Scientist: The target is the sensor of an ECF-type sigma factor from Flavobacteriaceae.

Target sequence: MNSLKNLTVIIFLFITTAFYSQKKDWDKIKSLKVAYFTEQLELTTNEAEAFWPVYNAYEKERYLLRKNGLDKLKNKMKDADSYSENEASKLLEDYLDFEEEEEELDKKFYASISKKITAKKTLKLIRAEEDFRRKLIREYRKKHTNKK

Starting minibinder: MNKREIMKIRVKFIKREVELAKDALEDVKENDDNDDDDKESIEQMEEIVDEMFEIIKQFEDSDDEEEQSELLAILLFLRDELFFKIAERVYSN

Predicted starting complex, target first:
């Protein structure tokens, strides 16, 4: 009665193989983000140990939730005029569930993190994410152009 | 500040980030040393940038708060995709 467990093992082996071919790049990106946020937030060792597992899980969950929500929204926008009332009602329910899920994910994350690193450092996290994106753009331009 | 005004501020920040990314892509695209992988990544990122600007235009033209909320959700996803690809090109081989 463990056919789901057997499937999970097969999927894990496949994911491990794909992850191995990409592992170097993602480890480097993660290391730089860790160094940047640890410095910008002035995380103590204890704070960093509590912060990173929660933040990494949140980032993954947020990405998947937004990806799934985009698929629902594209279907709604593309075919809205052709939907029956029942079909439109079900699509609307899915959309409202997505918005509720995203809001709850964010509330849960920020409530949890602020207890682990303080509210002040949690506010700094929001800014650090923006600053990191700008840093990525500058580094991309530097690495891939002849300009300094 | 109400929800709608907060969304407008968020979209303004996203718009500036995408404009900066577009400028960087234009500079990178002019590099004569780009290989096929570079050119493919530039094209993929340009597609995302173009879609983001279209969604931003729809957001700016909309008077419907629910529609604006949907468009912002799309923008947040596309921003995640764009910066994921940028990070790959900054920190990969």
């Amino acid at each position: 009665m463990n056919s789901l467990k057997n499937l999970t093992v097969i999927i894990f082996l496949f994911i491990t193989t794909a992850f191995y071919s990409q592992k170097k790049d993602w480890d480097k990106i993660k290391s730089l983000k860790v160094a940047y946020f640890t410095e910008q937030l002035e995380l103590t060792t204890n704070e960093a140990e509590a912060f990173w597992p929660v933040y990494n899980a949140y980032e993954k969950e947020r990405y998947l939730l937004r990806k799934n929500g985009l698929d629902k929204l594209k279907n709604k926008m593309k075919d809205a005029d052709s939907y029956s009332e029942n079909e439109a009602s079900k699509l609307l329910e899915d959309y409202l569930d997505f918005e509720e899920e995203e809001e709850e994910l964010d509330k849960k994350f920020y409530a949890s993190i602020s207890k682990k690193i303080t509210a002040k450092k949690t506010l700094k996290l929001i800014r650090a994410e923006e600053d990191f994106r700008r840093k990525l753009i500058r580094e991309y331009r530097k690495k891939h152009t002849n300009k300094k | 500040m109400n929800k709608r005004e907060i969304m407008k501020i968020r979209v303004k920040f996203i718009k500036r980030e995408v404009e900066l990314a577009k400028d960087a892509l234009e500079d990178v695209k002019e590099n004569d040393d780009n290989d096929d992988d570079d050119k493919e990544s530039i094209e993929q990122m340009e597609e995302i940038v173009d879609e983001m600007f279209e969604i931003i235009k729809q957001f700016e033209d909309s008077d419907d708060e629910e529609e604006q909320s949907e468009l912002l959700a799309i923008l947040l996803f596309l921003r995640d995709e764009l910066f994921f690809k940028i990070a790959e090109r900054v920190y990969s081989n």

All structures and outcomes here are computed, with each effect judged by a predicted interface score and nothing measured in a lab.

What does D80->M do in the binder's third helix?

Colleague: It is predicted to be helpful, and this candidate becomes the template. Aspartate forms a salt bridge with target R66, whereas methionine lies against both R66 and Y63. Covering the aromatic ring and arginine's hydrocarbon stem may be worth more here than pairing charges.

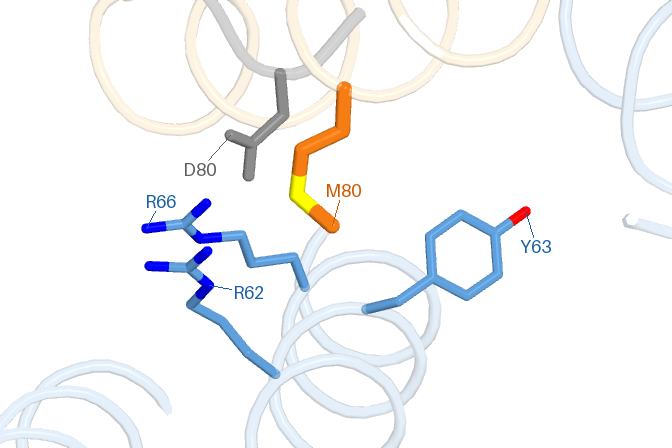
D80->M beside target R62, Y63 and R66, with the old side chain gray, the new one orange and target residues blue. Here and below, any dashes link polar atoms that lie close in one sampled model; the text counts only contacts that most of the models share.

Scientist: What about E70->Y, F84->K and R89->Q, all in that helix?

Colleague: That candidate is far inferior by the score. Binder Y70 loses the salt bridge to target K76, K84 puts a charge beside target W26 and I29 while leaving Y63, and Q89 stays against target Y140. The binder also shifts, so no single mutation can be blamed.

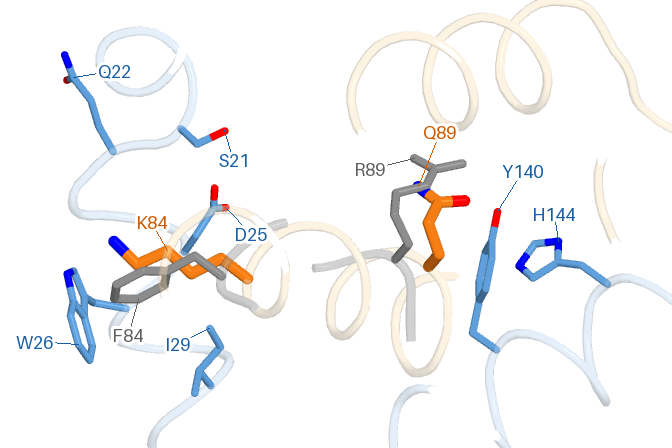
F84->K and R89->Q with target D25, W26, I29, Y140 and H144.

Scientist: And R89->S alone?

Colleague: It is predicted to be harmless, though no gain. Serine still touches target Y140 and keeps the backbone hydrogen bond to H144, adding one to K143. The long, charged side chain seems dispensable.

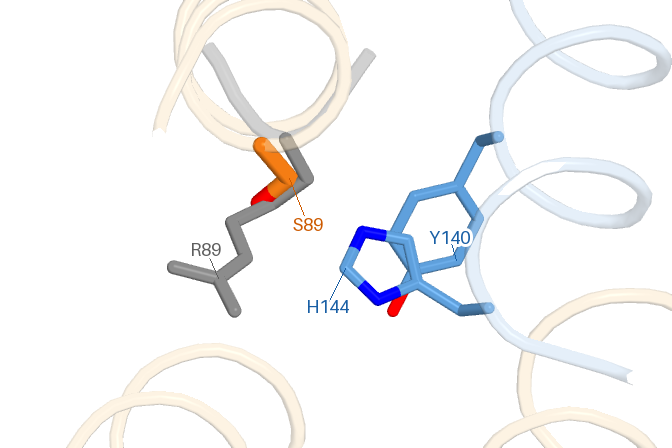
R89->S near target Y140 and H144.

Scientist: How does V28->T in the first helix fare with E66->V and F84->L in the third?

Colleague: A much weaker binder is expected. Threonine adds a hydrogen bond to target Y140, but valine gives up the salt bridge to target K76. Leucine reaches only target I29, where phenylalanine also meets W26 and Y63. Either loss could contribute.

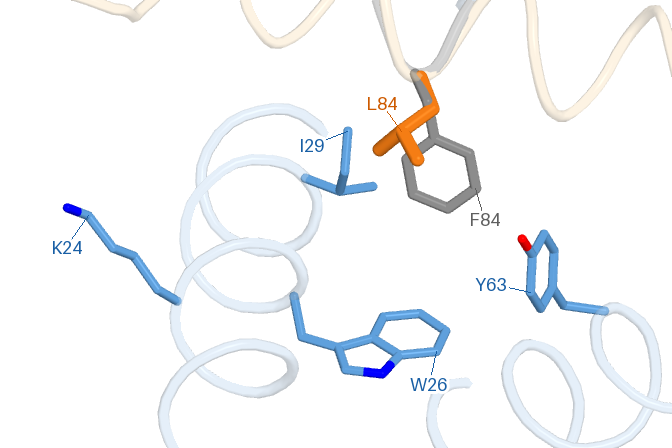
F84->L among target K24, W26, I29 and Y63.

Scientist: Suppose E51->N in the second helix joins F77->H and I86->T in the third.

Colleague: The combination is predicted to be very harmful. Binder F77 spans target I15, Y63, R66, K67 and L70, while the smaller, more polar histidine retains only L70. Binder N51 has no stable partner, and T86 keeps isoleucine's neighbors. The lost aromatic packing is a plausible cause, though the binder also repositions.

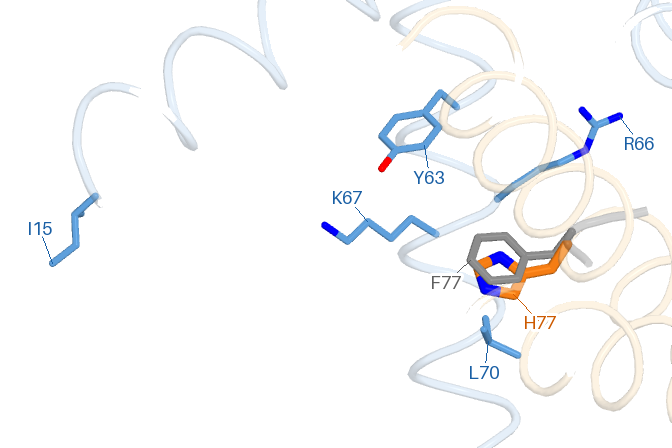
F77->H with target I15, Y63, R66, K67 and L70.

Scientist: What does F77->Y do?

Colleague: It is level with the template by the score. Tyrosine loses target I15 but still covers Y63, R66, K67 and L70, suggesting that either six-membered ring suits this patch.

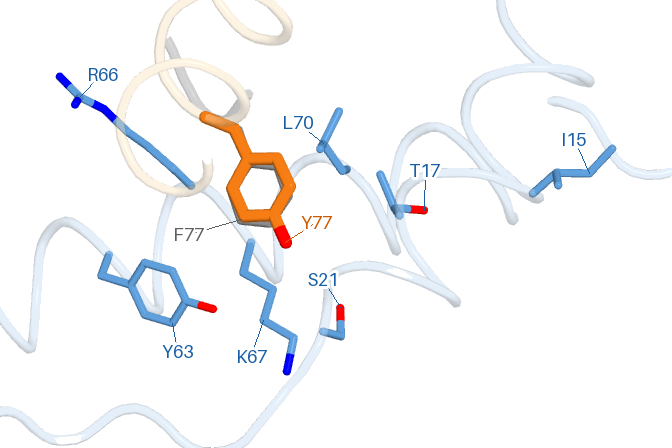
F77->Y beside target Y63, R66, K67 and L70.

Scientist: And I42->H in the second helix?

Colleague: No real change is predicted. Both side chains only graze target Y140, so there is probably little to gain or lose.

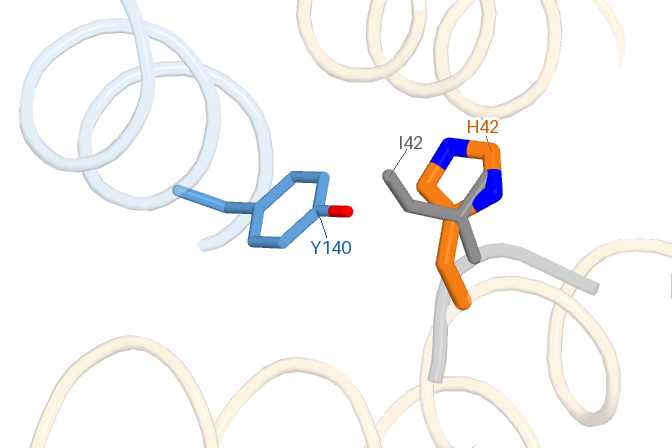
I42->H near target Y140.

Scientist: How about E66->I?

Colleague: This mutation is predicted to be harmless. The salt bridge to target K76 disappears, and isoleucine merely brushes target L92. That bridge looks optional, which turns suspicion toward F84->L in the earlier candidate containing E66->V.

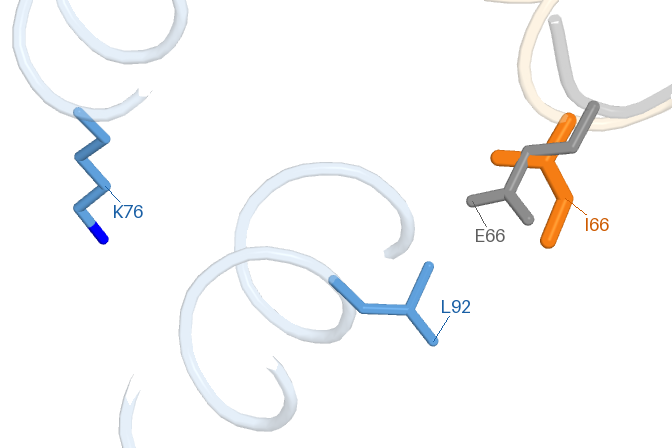
E66->I with target K76 and L92.

Scientist: What comes of I55->W in the second helix?

Colleague: Binding is expected to stay about the same. Isoleucine rests on target L7, and tryptophan on T8 and F12 instead. The larger ring apparently just trades one contact patch for another.

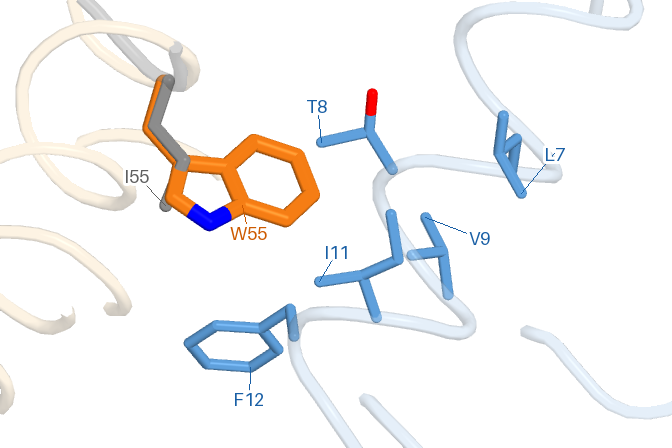
I55->W near target L7, T8 and F12.

Scientist: What about V28->A, I55->T and E81->N, one in each helix?

Colleague: By the score, that is far inferior. Alanine still meets target Y140 and H144, but threonine leaves target L7, and asparagine loses glutamate's hydrogen bond and packing with target Y63. Binder L20 and D23 also lose contacts with target R134 and R141, respectively, so the damage may be distributed.

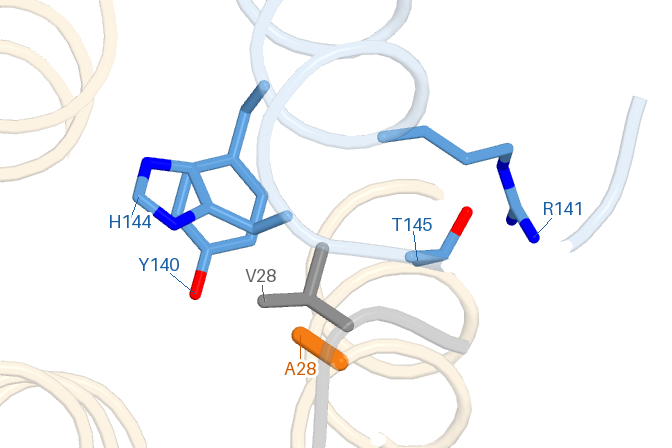
V28->A beside target Y140, R141, H144 and T145.

Scientist: And I42->H with V90->I and Y91->M, at the end of the third helix?

Colleague: This candidate is superior by the score and becomes the template, retaining M80. Binder I90 keeps valine's contacts with target E139, Y140 and K143 and also reaches L32 and L136. Binder M91 stays against target K28 and L32 without tyrosine's hydrogen bond, while binder H42 remains peripheral. Fuller hydrophobic packing may explain the gain, but the binder shifts, and neither V90->I nor Y91->M is isolated.

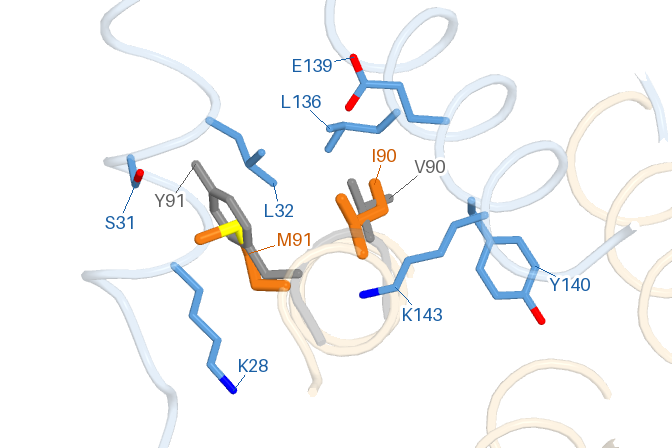
V90->I and Y91->M among target K28, L32, L136, E139, Y140 and K143.

Scientist: What does F84->K do by itself on this template?

Colleague: It is expected to give a weaker binder. Phenylalanine nestles among target K24, W26, I29 and Y63, and lysine keeps only I29. Binder E81 also loses its salt bridge to target K24. A flexible, charged chain is probably a poor substitute for a ring in this largely hydrophobic site.

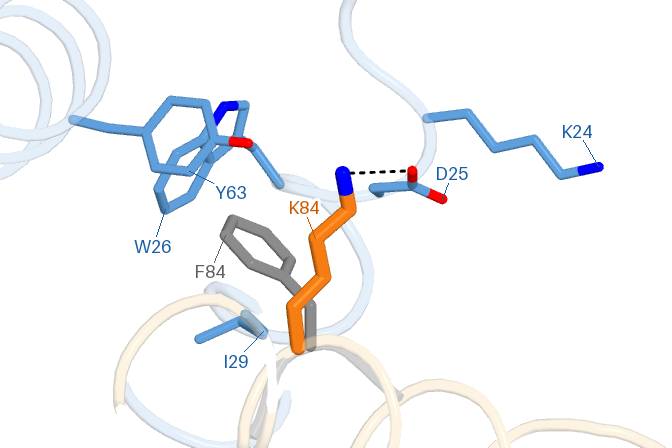
F84->K with target K24, W26, I29 and Y63.

Scientist: How do M80->I, F83->W and R89->Y fare together in the third helix?

Colleague: They are predicted to be very harmful, and the binder cannot be placed reliably, so its new contacts are unknown. In the template, M80 lies on target Y63 and R66, F83 on target R133, L136 and I137, and R89 on target Y140 and H144. Branching or extra bulk might spoil the fit, but that is conjecture.

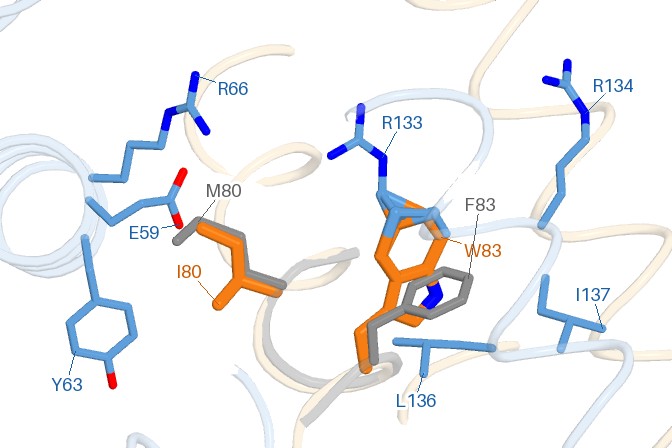
F83->W and M80->I with target Y63, R66, R133, L136 and I137.

Scientist: And Q44->K in the second helix?

Colleague: The prediction is neutral. Glutamine leans on target F19, while lysine only skims target Q22, so that F19 contact seems to contribute little.

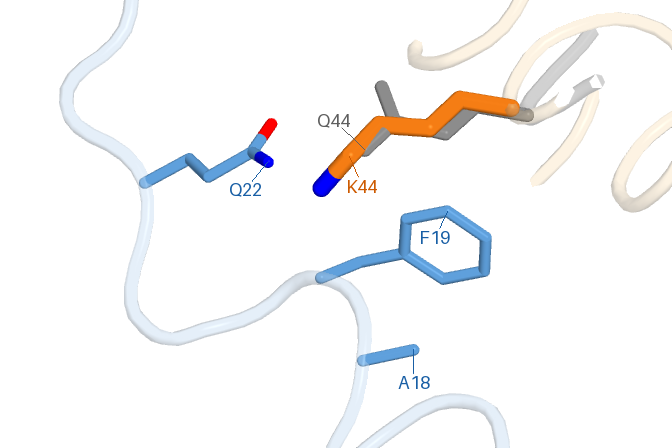
Q44->K near target A18, F19 and Q22.

Scientist: What happens with I86->L?

Colleague: It roughly ties with the template by the score. Leucine keeps target Y140 but loses L136, suggesting some latitude in side-chain shape here.

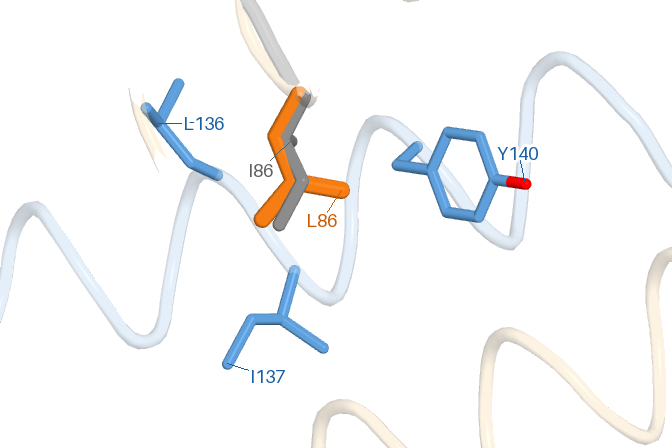
I86->L beside target L136, I137 and Y140.

Scientist: What about M45->Y and E51->K in the second helix, plus E81->M?

Colleague: That set is predicted to be harmful. Binder Y45 and K51 preserve the contacts with target Y140 and F12, respectively. Binder M81 touches target F19 and Y20 but loses glutamate's salt bridge to K24 and hydrogen bond to Y63. Those polar links may matter, although the other mutations could share the blame.

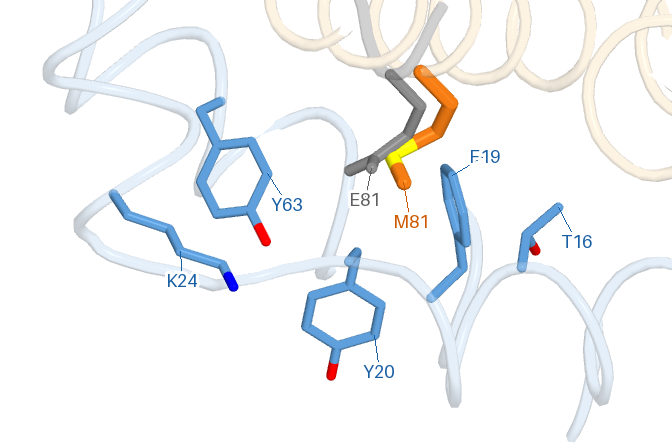
E81->M among target F19, Y20, K24 and Y63.

Scientist: And F77->Y with R89->Q and, in the terminal loop, S92->A?

Colleague: Similar binding is expected. Tyrosine keeps phenylalanine's partners, and glutamine retains target Y140 and the backbone hydrogen bond to H144, though not arginine's other H144 contacts. Alanine preserves the backbone hydrogen bond to target K143. Such bonds need no particular side chain, which may explain the tolerance.

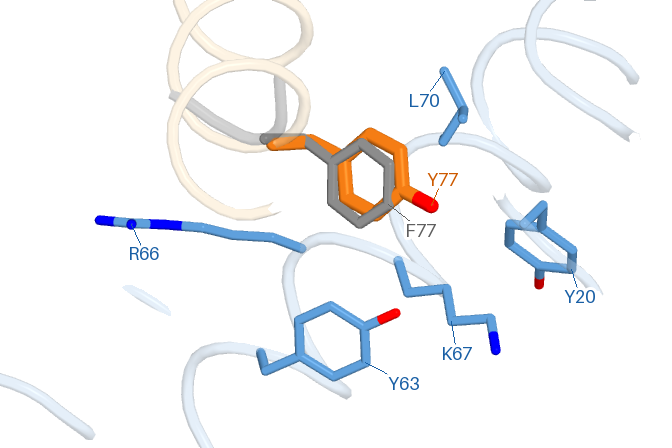
F77->Y with target Y20, Y63, R66, K67 and L70.

Scientist: How does F77->Y alone compare with this template?

Colleague: It is predicted to be harmless and is not carried forward. Either ring sits against target Y63, R66, K67 and L70, and the hydroxyl brings no evident advantage.

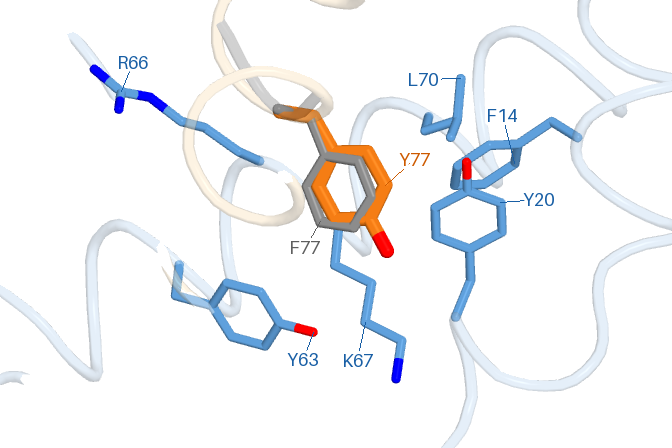
F77->Y near target F14, Y20, Y63, R66, K67 and L70.

Scientist: Which design is best overall?

Colleague: The template carrying I42->H, D80->M, V90->I and Y91->M. It is far superior to the starting design by the score, and its interface is predicted with confidence.

Its sequence: MNKREIMKIRVKFIKREVELAKDALEDVKENDDNDDDDKESHEQMEEIVDEMFEIIKQFEDSDDEEEQSELLAILLFLRMELFFKIAERIMSN

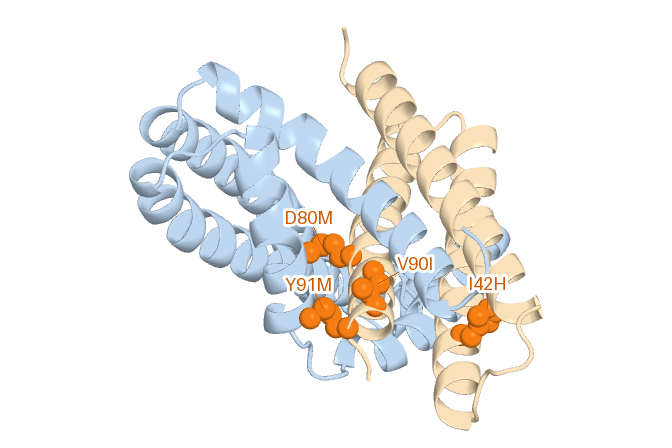
The final complex, with the target pale blue, the binder pale orange and side chains that differ from the start as orange spheres.

Scientist: What does this target want from a binder?

Colleague: The predictions favor a broad hydrophobic face on the binder's third helix. That means methionine over aspartate at 80, against target Y63 and R66, and phenylalanine at 84, among target W26, I29 and Y63. Single mutations support both choices. Binder position 77 takes phenylalanine or tyrosine about equally well.

With less certainty, since the mutations come in groups, they favor I90 with M91 in the binder, against target L32, along with binder F83 against target R133, L136 and I137, and binder E81 as a polar partner for target K24 and Y63. In the modelled complex, the first helix adds nonpolar packing along target I137 and Y140, plus salt bridges from binder E17 and D27 to target R133 and R141, though no candidate tests those bridges.

Binder positions 42, 44, 55, 66, 86 and 89 each tolerate a substitution without predicted gain. The predictions argue against lysine at 84 and, more tentatively, against leucine there, histidine at 77, removing the acid at 81, or combining M80->I, F83->W and R89->Y.